Side-chain edits to a nanobody modelled against the RNA-binding protein KhpA

The nanobody covered a surface of KhpA, an RNA-binding protein from the Patescibacteria group, made up of neighbouring strands, short helical segments and a loop running toward the C-terminus. All structures were computer models, and all effects on binding were predicted from them rather than measured.

Target sequence: MEPDQAFLEYAVKALVDHPEAVETARVIDQMGVLLTLTVHPDDMGKIIGKSGKTAEALRILLRVVGMKGNARVNLKINEPIGGKREPEVKTVDEALDALS

Starting nanobody: QVQLVESGGGLVQAGGSLRLSCAASGYTSSLFSSGWYRQAPGKERELVAGILTRTGAPYYADSVKGRFTISRDNAKNTVYLQMNSLKPEDTAVYYCAAVSNSPTNKYYWGQGTQVTVSS

Predicted complex (target, then binder):
């Protein structure tokens, strides 16, 4: 496991109530290293933090870890189903699906 | 592209059991979260249960805790909802949902399967 991903997992597992549900993935994209993070939906507030401050702190620290490895490290936080951003059923689309 | 197909719905007496299945096909390797929603007539669609793909961590709506169990068969790309001790209040159309790990976290929905619990 690369140091950037290992750091993220360690830090997030220390912050959440469901450390067993913490999932990370690492890919290289056009912007450098992309780390994706998924947590239990009940832990989303803990990793975002008030006004996004916790997520911002994680991004700052990952940037520093990335500089040690000469990499730009970016963080994407995934929202699992059942989080506060779950989609509303669209009235028109739902009606069309029901008729088909 | 991901397609979700539900099965297992039907009519059952109160206290009975049903097992719903949701088979995923297409580009399923990007799915990180999946589970079940339900919608009763005149009510908003609500989460029933979810499961994280890599860890298998399950979570449930309070109304179904202890009665429903979500599980995943990784080999079949299939999510199951075992529904026990069914109540008339569980009557709804049950929708399978999944979310892909993309820049916008695209949602995918099944067509829905009816579950009717008679008293």
């Amino acid at each position: 496991m690369e140091p950037d991903q290992a750091f993220l997992e360690y830090a997030v597992k220390a912050l959440v109530d469901h450390p067993e549900a913490v999932e990370t993935a690492r890919v290289i994209d056009q912007m450098g290293v992309l780390l994706t993070l998924t947590v239990h939906p009940d832990d989303m507030g803990k990793i975002i933090g008030k006004s996004g401050k916790t997520a911002e702190a994680l991004r700052i620290l990952l940037r520093v870890v990335g500089m040690k490895g000469n990499a730009r490290v970016n963080l994407k936080i995934n929202e699992p189903i059942g989080g506060k951003r779950e989609p509303e059923v669209k009235t028109v689309d739902e009606a069309l699906d029901a008729l088909s | 592209q991901v397609q979700l197909v539900e099965s297992g719905g039907g009519l059952v007496q109160a206290g009975g059991s049903l097992r719903l299945s949701c088979a995923a096909s297409g580009y399923t390797s990007s799915l990180f979260s999946s589970g079940w929603y339900r919608q009763a007539p005149g009510k908003e669609r609500e989460l029933v249960a979810g499961i994280l793909t890599r860890t298998g961590a399950p979570y449930y709506a309070d109304s179904v805790k202890g009665r429903f169990t979500i599980s995943r068969d990784n080999a079949k790309n299939t999510v199951y909802l075992q529904m026990n001790s069914l109540k008339p209040e569980d009557t709804a159309v049950y929708y399978c949902a999944a979310v892909s790990n993309s820049p916008t976290n695209k949602y995918y929905w099944g067509q829905g399967t009816q579950v009717t619990v008679s008293s």

Residues were numbered sequentially along each chain, not by an antibody convention. At the outset, the binder's CDR2 lay across target Ala21, Glu23, Thr38, His40 and Pro41. CDR1 and part of the framework met the loop around target Ile81, and CDR3 reached target Lys76 and Pro87. Each step was compared with the best design so far, called the parent.

Step 1 introduced S33W/S34G in CDR1. Binder Ser33 had rested on target Pro80 and hydrogen-bonded to the Ile81 backbone, while binder Ser34 only grazed Ile81. The pair was a heavy loser in predicted binding. The variant could not be placed reliably on the target. Tryptophan may have been too large for a site so close to the target backbone, although a contribution from the flexible glycine could not be excluded.

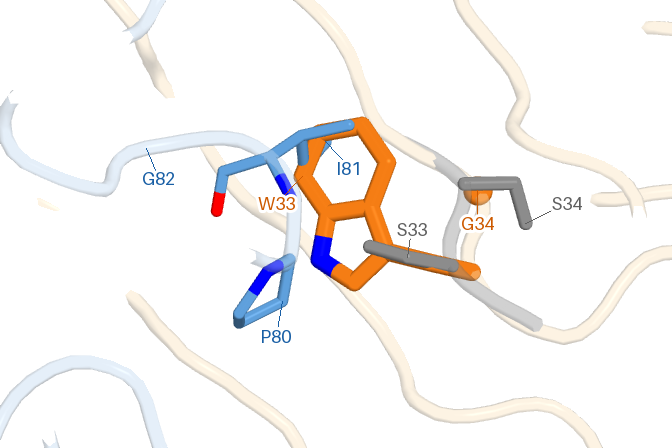
S33W/S34G overlaid on the parent's pose near Pro80, Ile81 and Gly82, with old side chains gray, new ones orange and target residues blue. These views use one predicted model apiece and draw its polar contacts as dashes; the text follows the consensus of the predictions, so the two can differ.

Step 2 introduced A57V in CDR2, where the alanine had touched target Ala21. For this variant, the predicted strength of binding grew. Valine kept that contact and also reached target Glu20, so its extra methyl groups probably filled space against this short helical segment. The variant became the parent.

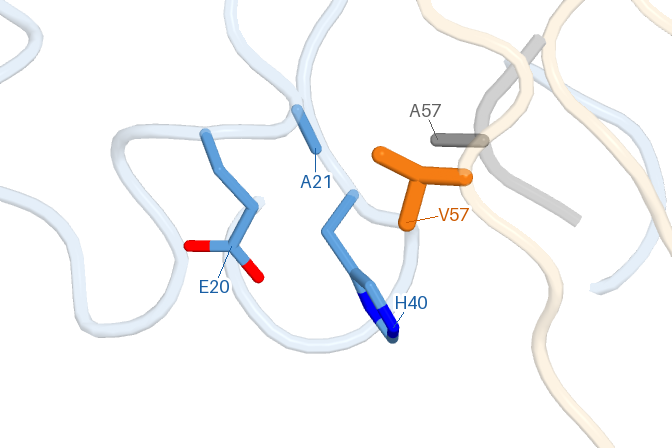
A57V with target Glu20, Ala21 and His40.

Step 3 introduced R54L in CDR2. The arginine had lain against target Glu23, bonded to it through its own backbone, and formed a hydrogen bond to the target Thr24 backbone. The binder ended up with about the same predicted affinity. Leucine lost the Thr24 bond but kept both interactions with Glu23, which binder Leu52 now also touched. The positive charge therefore seemed dispensable. The parent was retained.

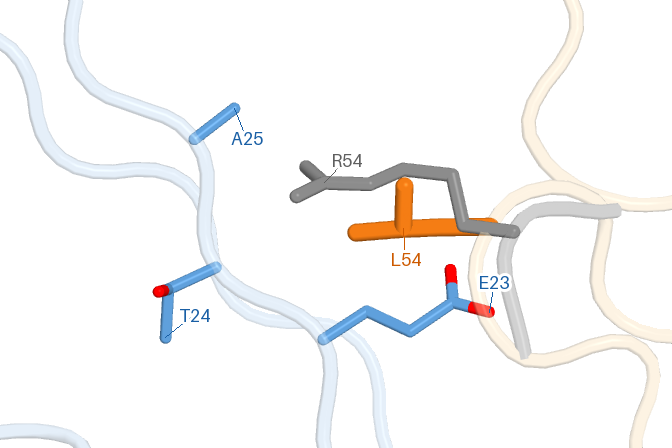
R54L with target Glu23, Thr24 and Ala25.

Step 4 introduced S34R in CDR1, replacing the serine that skimmed target Ile81. The edit was neutral for predicted binding and was not kept. Arginine likewise only brushed Ile81, and elsewhere binder Asn105 gained a hydrogen bond to the target Glu79 backbone. The long side chain apparently found room but no useful partner.

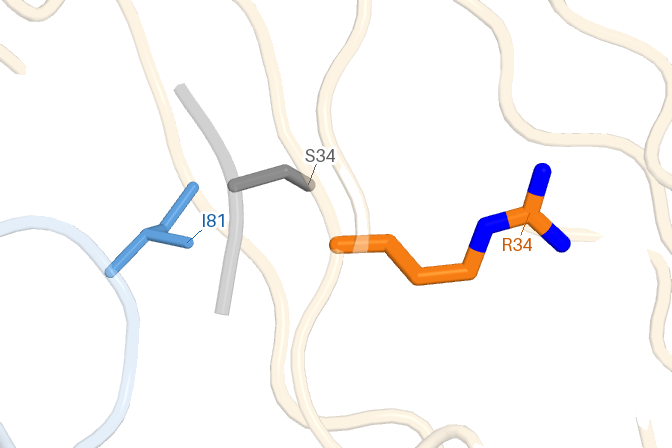
S34R with target Ile81.

Step 5 combined S34I in CDR1 with L52P in CDR2. Binder Ser34 had been marginal to Ile81, whereas binder Leu52 sat against target Ala21, Thr38 and Pro80. For this variant, computed binding strength fell sharply, and no dependable pose emerged. Proline was the likelier cause, since it would shorten a nonpolar contact and constrain the backbone, but the branched isoleucine was not tested alone.

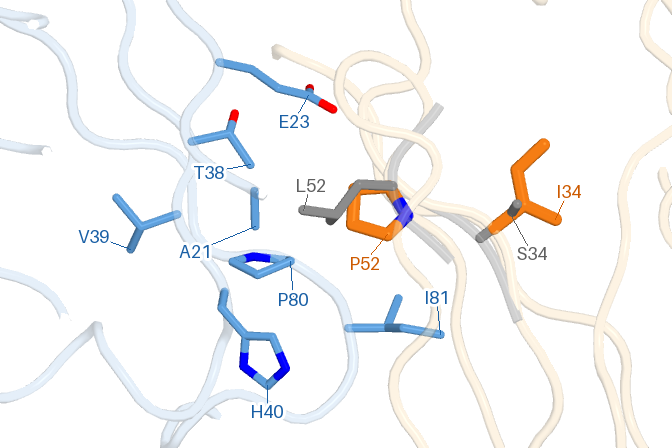
S34I/L52P overlaid on the parent's pose, with target Ala21, Thr38, Pro80 and Ile81.

Step 6 introduced Y107V in CDR3, where the tyrosine ring had contacted target Ile81 and Pro87. The binder was predicted to bind about as well as before. Valine made no persistent target contact, while binder Asn101 gained a backbone hydrogen bond to target Lys76. Either the ring contributed little or the new bond offset its loss. The parent stood.

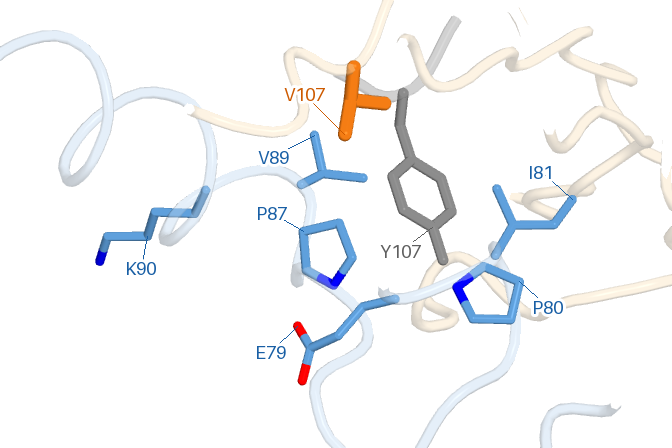
Y107V with target Pro80, Ile81, Pro87 and Val89.

Step 7 combined N105H/Y107V in CDR3. Binder Asn105 had hydrogen-bonded to target Lys76 and Asn78, and binder Tyr107 had covered Ile81 and Pro87. The pair proved neutral in the predictions and was set aside. Histidine leaned on Asn78 without either hydrogen bond, and valine touched Pro87. Because Y107V alone had also been neutral, the asparagine's bonds appeared to be replaceable.

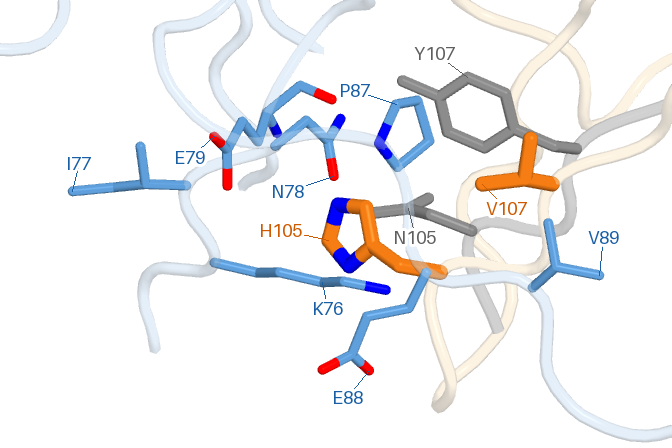
N105H/Y107V with target Lys76, Asn78 and Pro87.

Step 8 introduced T55W in CDR2. The threonine had fitted against target Ala21 and Glu23, hydrogen-bonding to the glutamate through both side chain and backbone. For this variant, the predicted strength of binding shrank. Tryptophan still touched Glu23 and bonded to the target Val22 backbone, and binder Val99 gained contact with Ile81. However, both Glu23 bonds and the Ala21 contact were gone, which suggested that a large ring could not reproduce threonine's compact fit. The edit was dropped.

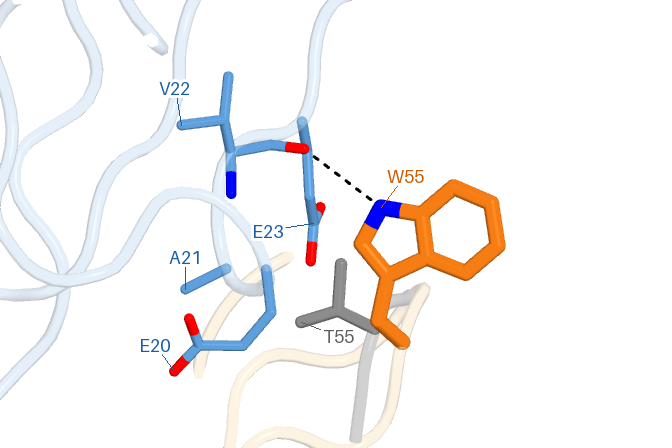
T55W with target Ala21, Val22 and Glu23.

Step 9 combined R54Y/T55K in CDR2. Both original residues had contacted and hydrogen-bonded to target Glu23, with Arg54 also reaching Thr24 and Thr55 touching Ala21. The binder ended up with weaker predicted binding, and the parent was kept. Tyrosine lay against Glu23 without the arginine's hydrogen bonds. Lysine kept the backbone bond but lost the side-chain bond and the Ala21 contact, and it brought its charge close to target Lys13. Repulsion may have added to these losses, though the two edits were not separated.

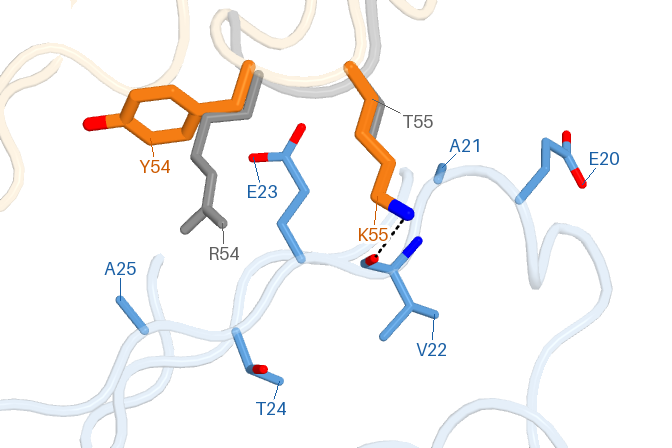
R54Y/T55K with target Ala21, Glu23 and Thr24.

Step 10 introduced Y59G in CDR2. The tyrosine had spanned target His40, Pro41 and Ile81 and hydrogen-bonded to the Ile81 backbone. The edit was a predicted loser by a wide margin. The models gave no trustworthy placement of the binder, plausibly because glycine removed a side chain that bridged two parts of the target surface.

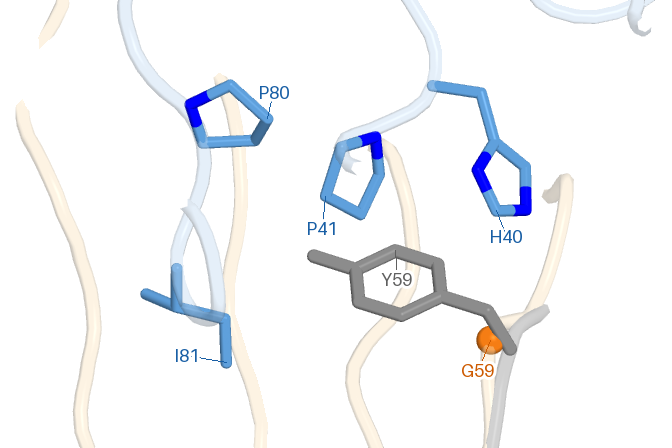
Y59G overlaid on the parent's pose, with target His40, Pro41, Pro80 and Ile81.

Step 11 combined L52R in CDR2 with Y107W in CDR3. The leucine had nestled among target Ala21, Thr38 and Pro80, and the tyrosine had met Ile81 and Pro87. For this variant, modelled binding strength dropped steeply, and its position on the target was uncertain. A long, charged arginine probably suited the leucine's largely nonpolar site poorly. Position 107 had tolerated a smaller residue, but that did not rule out harm from a larger one.

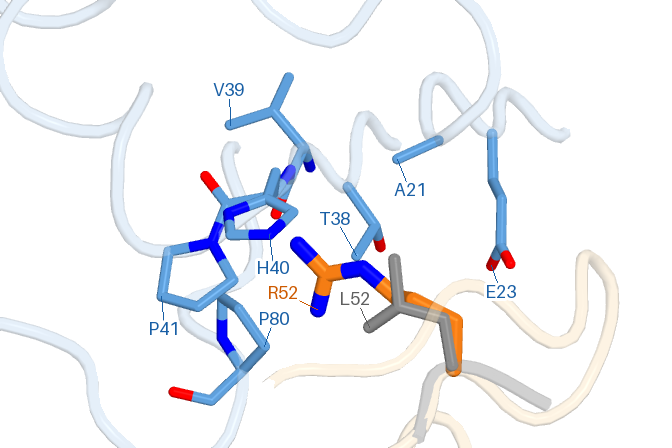
L52R overlaid on the parent's pose, with target Ala21, Glu23, Thr38 and Pro80.

Step 12 introduced Y59K, again replacing the CDR2 ring that linked target His40 and Pro41 to Ile81. The binder was predicted to bind far worse, and no credible complex was obtained. Lysine offered length and a hydrogen-bond donor but no flat face. Together with the glycine result, this suggested that the site depended on the shape of the ring.

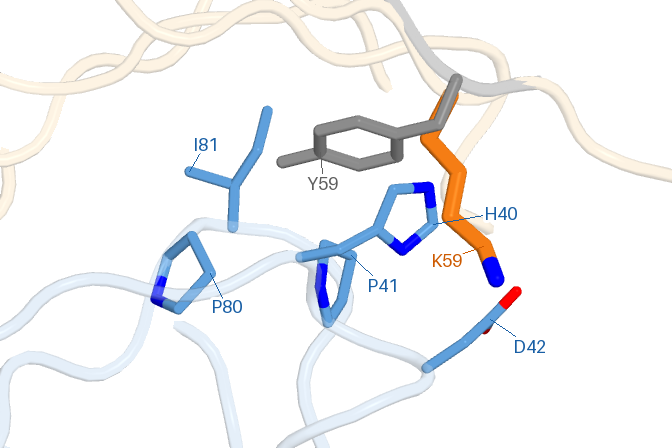
Y59K overlaid on the parent's pose, with target His40, Pro41, Asp42 and Ile81.

Step 13 introduced L52Y at the CDR2 position facing target Ala21, Thr38 and Pro80. This edit was a major loser for predicted binding, leaving the binder without a well-defined pose. Unlike the proline and arginine variants, it isolated position 52. All three results were consistent with a snug site matched to leucine's size and shape, which a rigid aromatic ring probably overfilled.

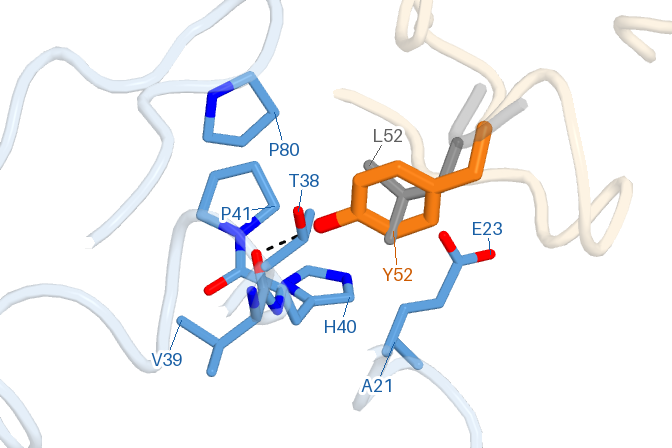
L52Y with target Ala21, Thr38, His40 and Pro80.

Step 14 combined L31I in CDR1 with N105D in CDR3. Binder Leu31 had made no lasting target contact, and binder Asn105 had hydrogen-bonded to target Lys76 and Asn78. For this variant, the predicted strength of binding rose. Isoleucine also stayed clear of the target, while aspartate formed a salt bridge with Lys76. Binder Val99 gained contact with Ile81, whereas binder Phe32 lost Thr38 and Pro80, and binder Tyr107 lost Ile81. The charge pair was the most plausible source of the gain, but neither edit was tested alone. Both were carried into the new parent.

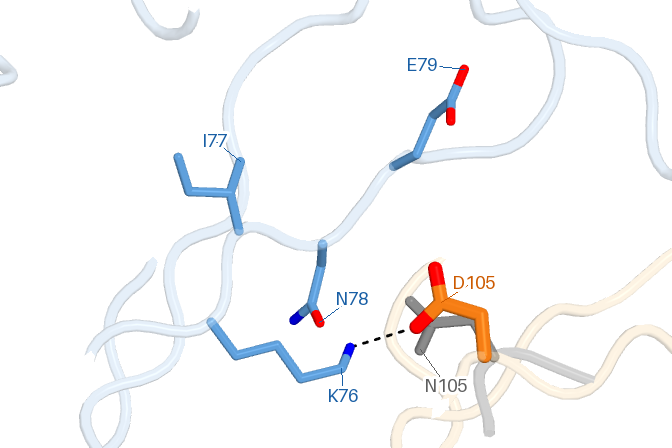
N105D with target Lys76, Asn78 and Glu79.

Step 15 combined T55N in CDR2 with Y108F in CDR3. The threonine had held target Ala21 and Glu23, while the tyrosine had no regular target contact. The binder ended up binding worse in the predictions, and the pair was discarded. Asparagine preserved the Glu23 interactions but exchanged close nonpolar contact with Ala21 for a hydrogen bond to its backbone. Phenylalanine remained away from the target. Every replacement of Thr55 had lost that fit against Ala21, suggesting that it mattered, although an indirect effect of Y108F remained possible.

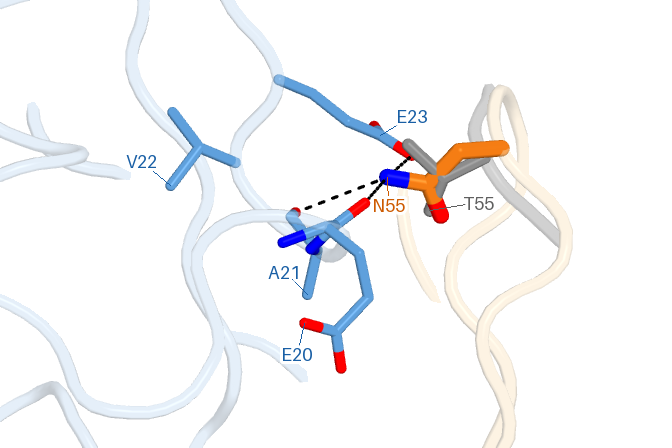
T55N with target Ala21, Val22 and Glu23.

Step 16 combined Y59S in CDR2 with A98I in CDR3. The tyrosine had bridged target His40, Pro41 and Ile81, and the alanine had just reached Ile81. The pair was a severe loser in computed binding. Serine made only glancing contact with His40, Pro41, Ile81 and Gly82, and isoleucine remained peripheral to Ile81. Framework Tyr37 of the binder also lost its hydrogen bond to the target Gly82 backbone. A98I was not isolated, but the earlier single edits at position 59 pointed to the missing ring.

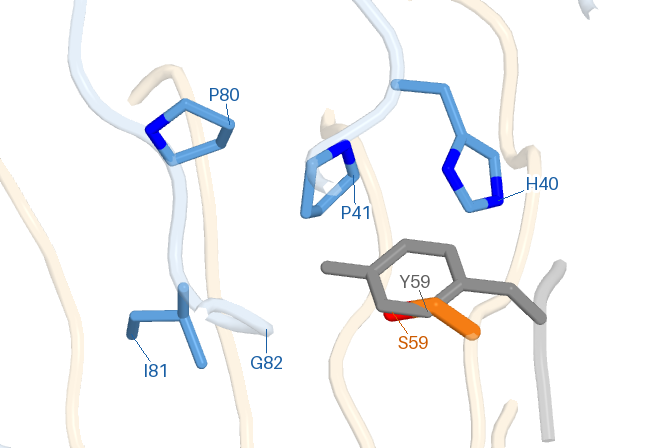
Y59S with target His40, Pro41, Ile81 and Gly82.

The best design was the parent established in step 14, carrying L31I/A57V/N105D. It was predicted to bind better than the starting nanobody, and its modelled interface was of moderate confidence.

Final nanobody: QVQLVESGGGLVQAGGSLRLSCAASGYTSSIFSSGWYRQAPGKERELVAGILTRTGVPYYADSVKGRFTISRDNAKNTVYLQMNSLKPEDTAVYYCAAVSNSPTDKYYWGQGTQVTVSS

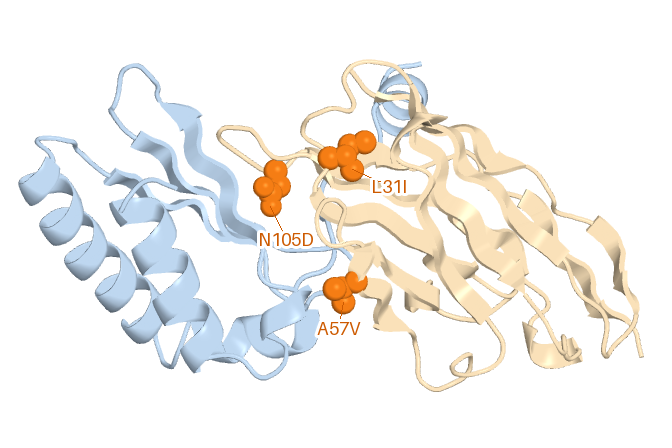
The whole final complex, with the target pale blue, the binder pale orange and side chains that differ from the start as orange spheres.

Overall, the predictions favored a closely fitted CDR2. They called for tyrosine at binder position 59 to span target His40, Pro41 and Ile81, and for leucine at 52 among Ala21, Thr38 and Pro80. Threonine was preferred at 55, where it combined hydrogen bonds to Glu23 with contact to Ala21, and valine outperformed alanine at 57 beside Glu20. Less directly, they favored a small serine at 33 near the Ile81 backbone and an acidic residue at 105 opposite Lys76. Binder Phe32, Tyr37 and Leu47 also lined the target loop but were never varied. Positions 34, 54 and 107 each accepted a very different side chain without predicted benefit. The changes to avoid were removing the ring at 59, placing an aromatic residue at 52 or a bulky one at 55, and probably also introducing proline or arginine at 52, tryptophan at 33, or a positive charge at 55 near target Lys13.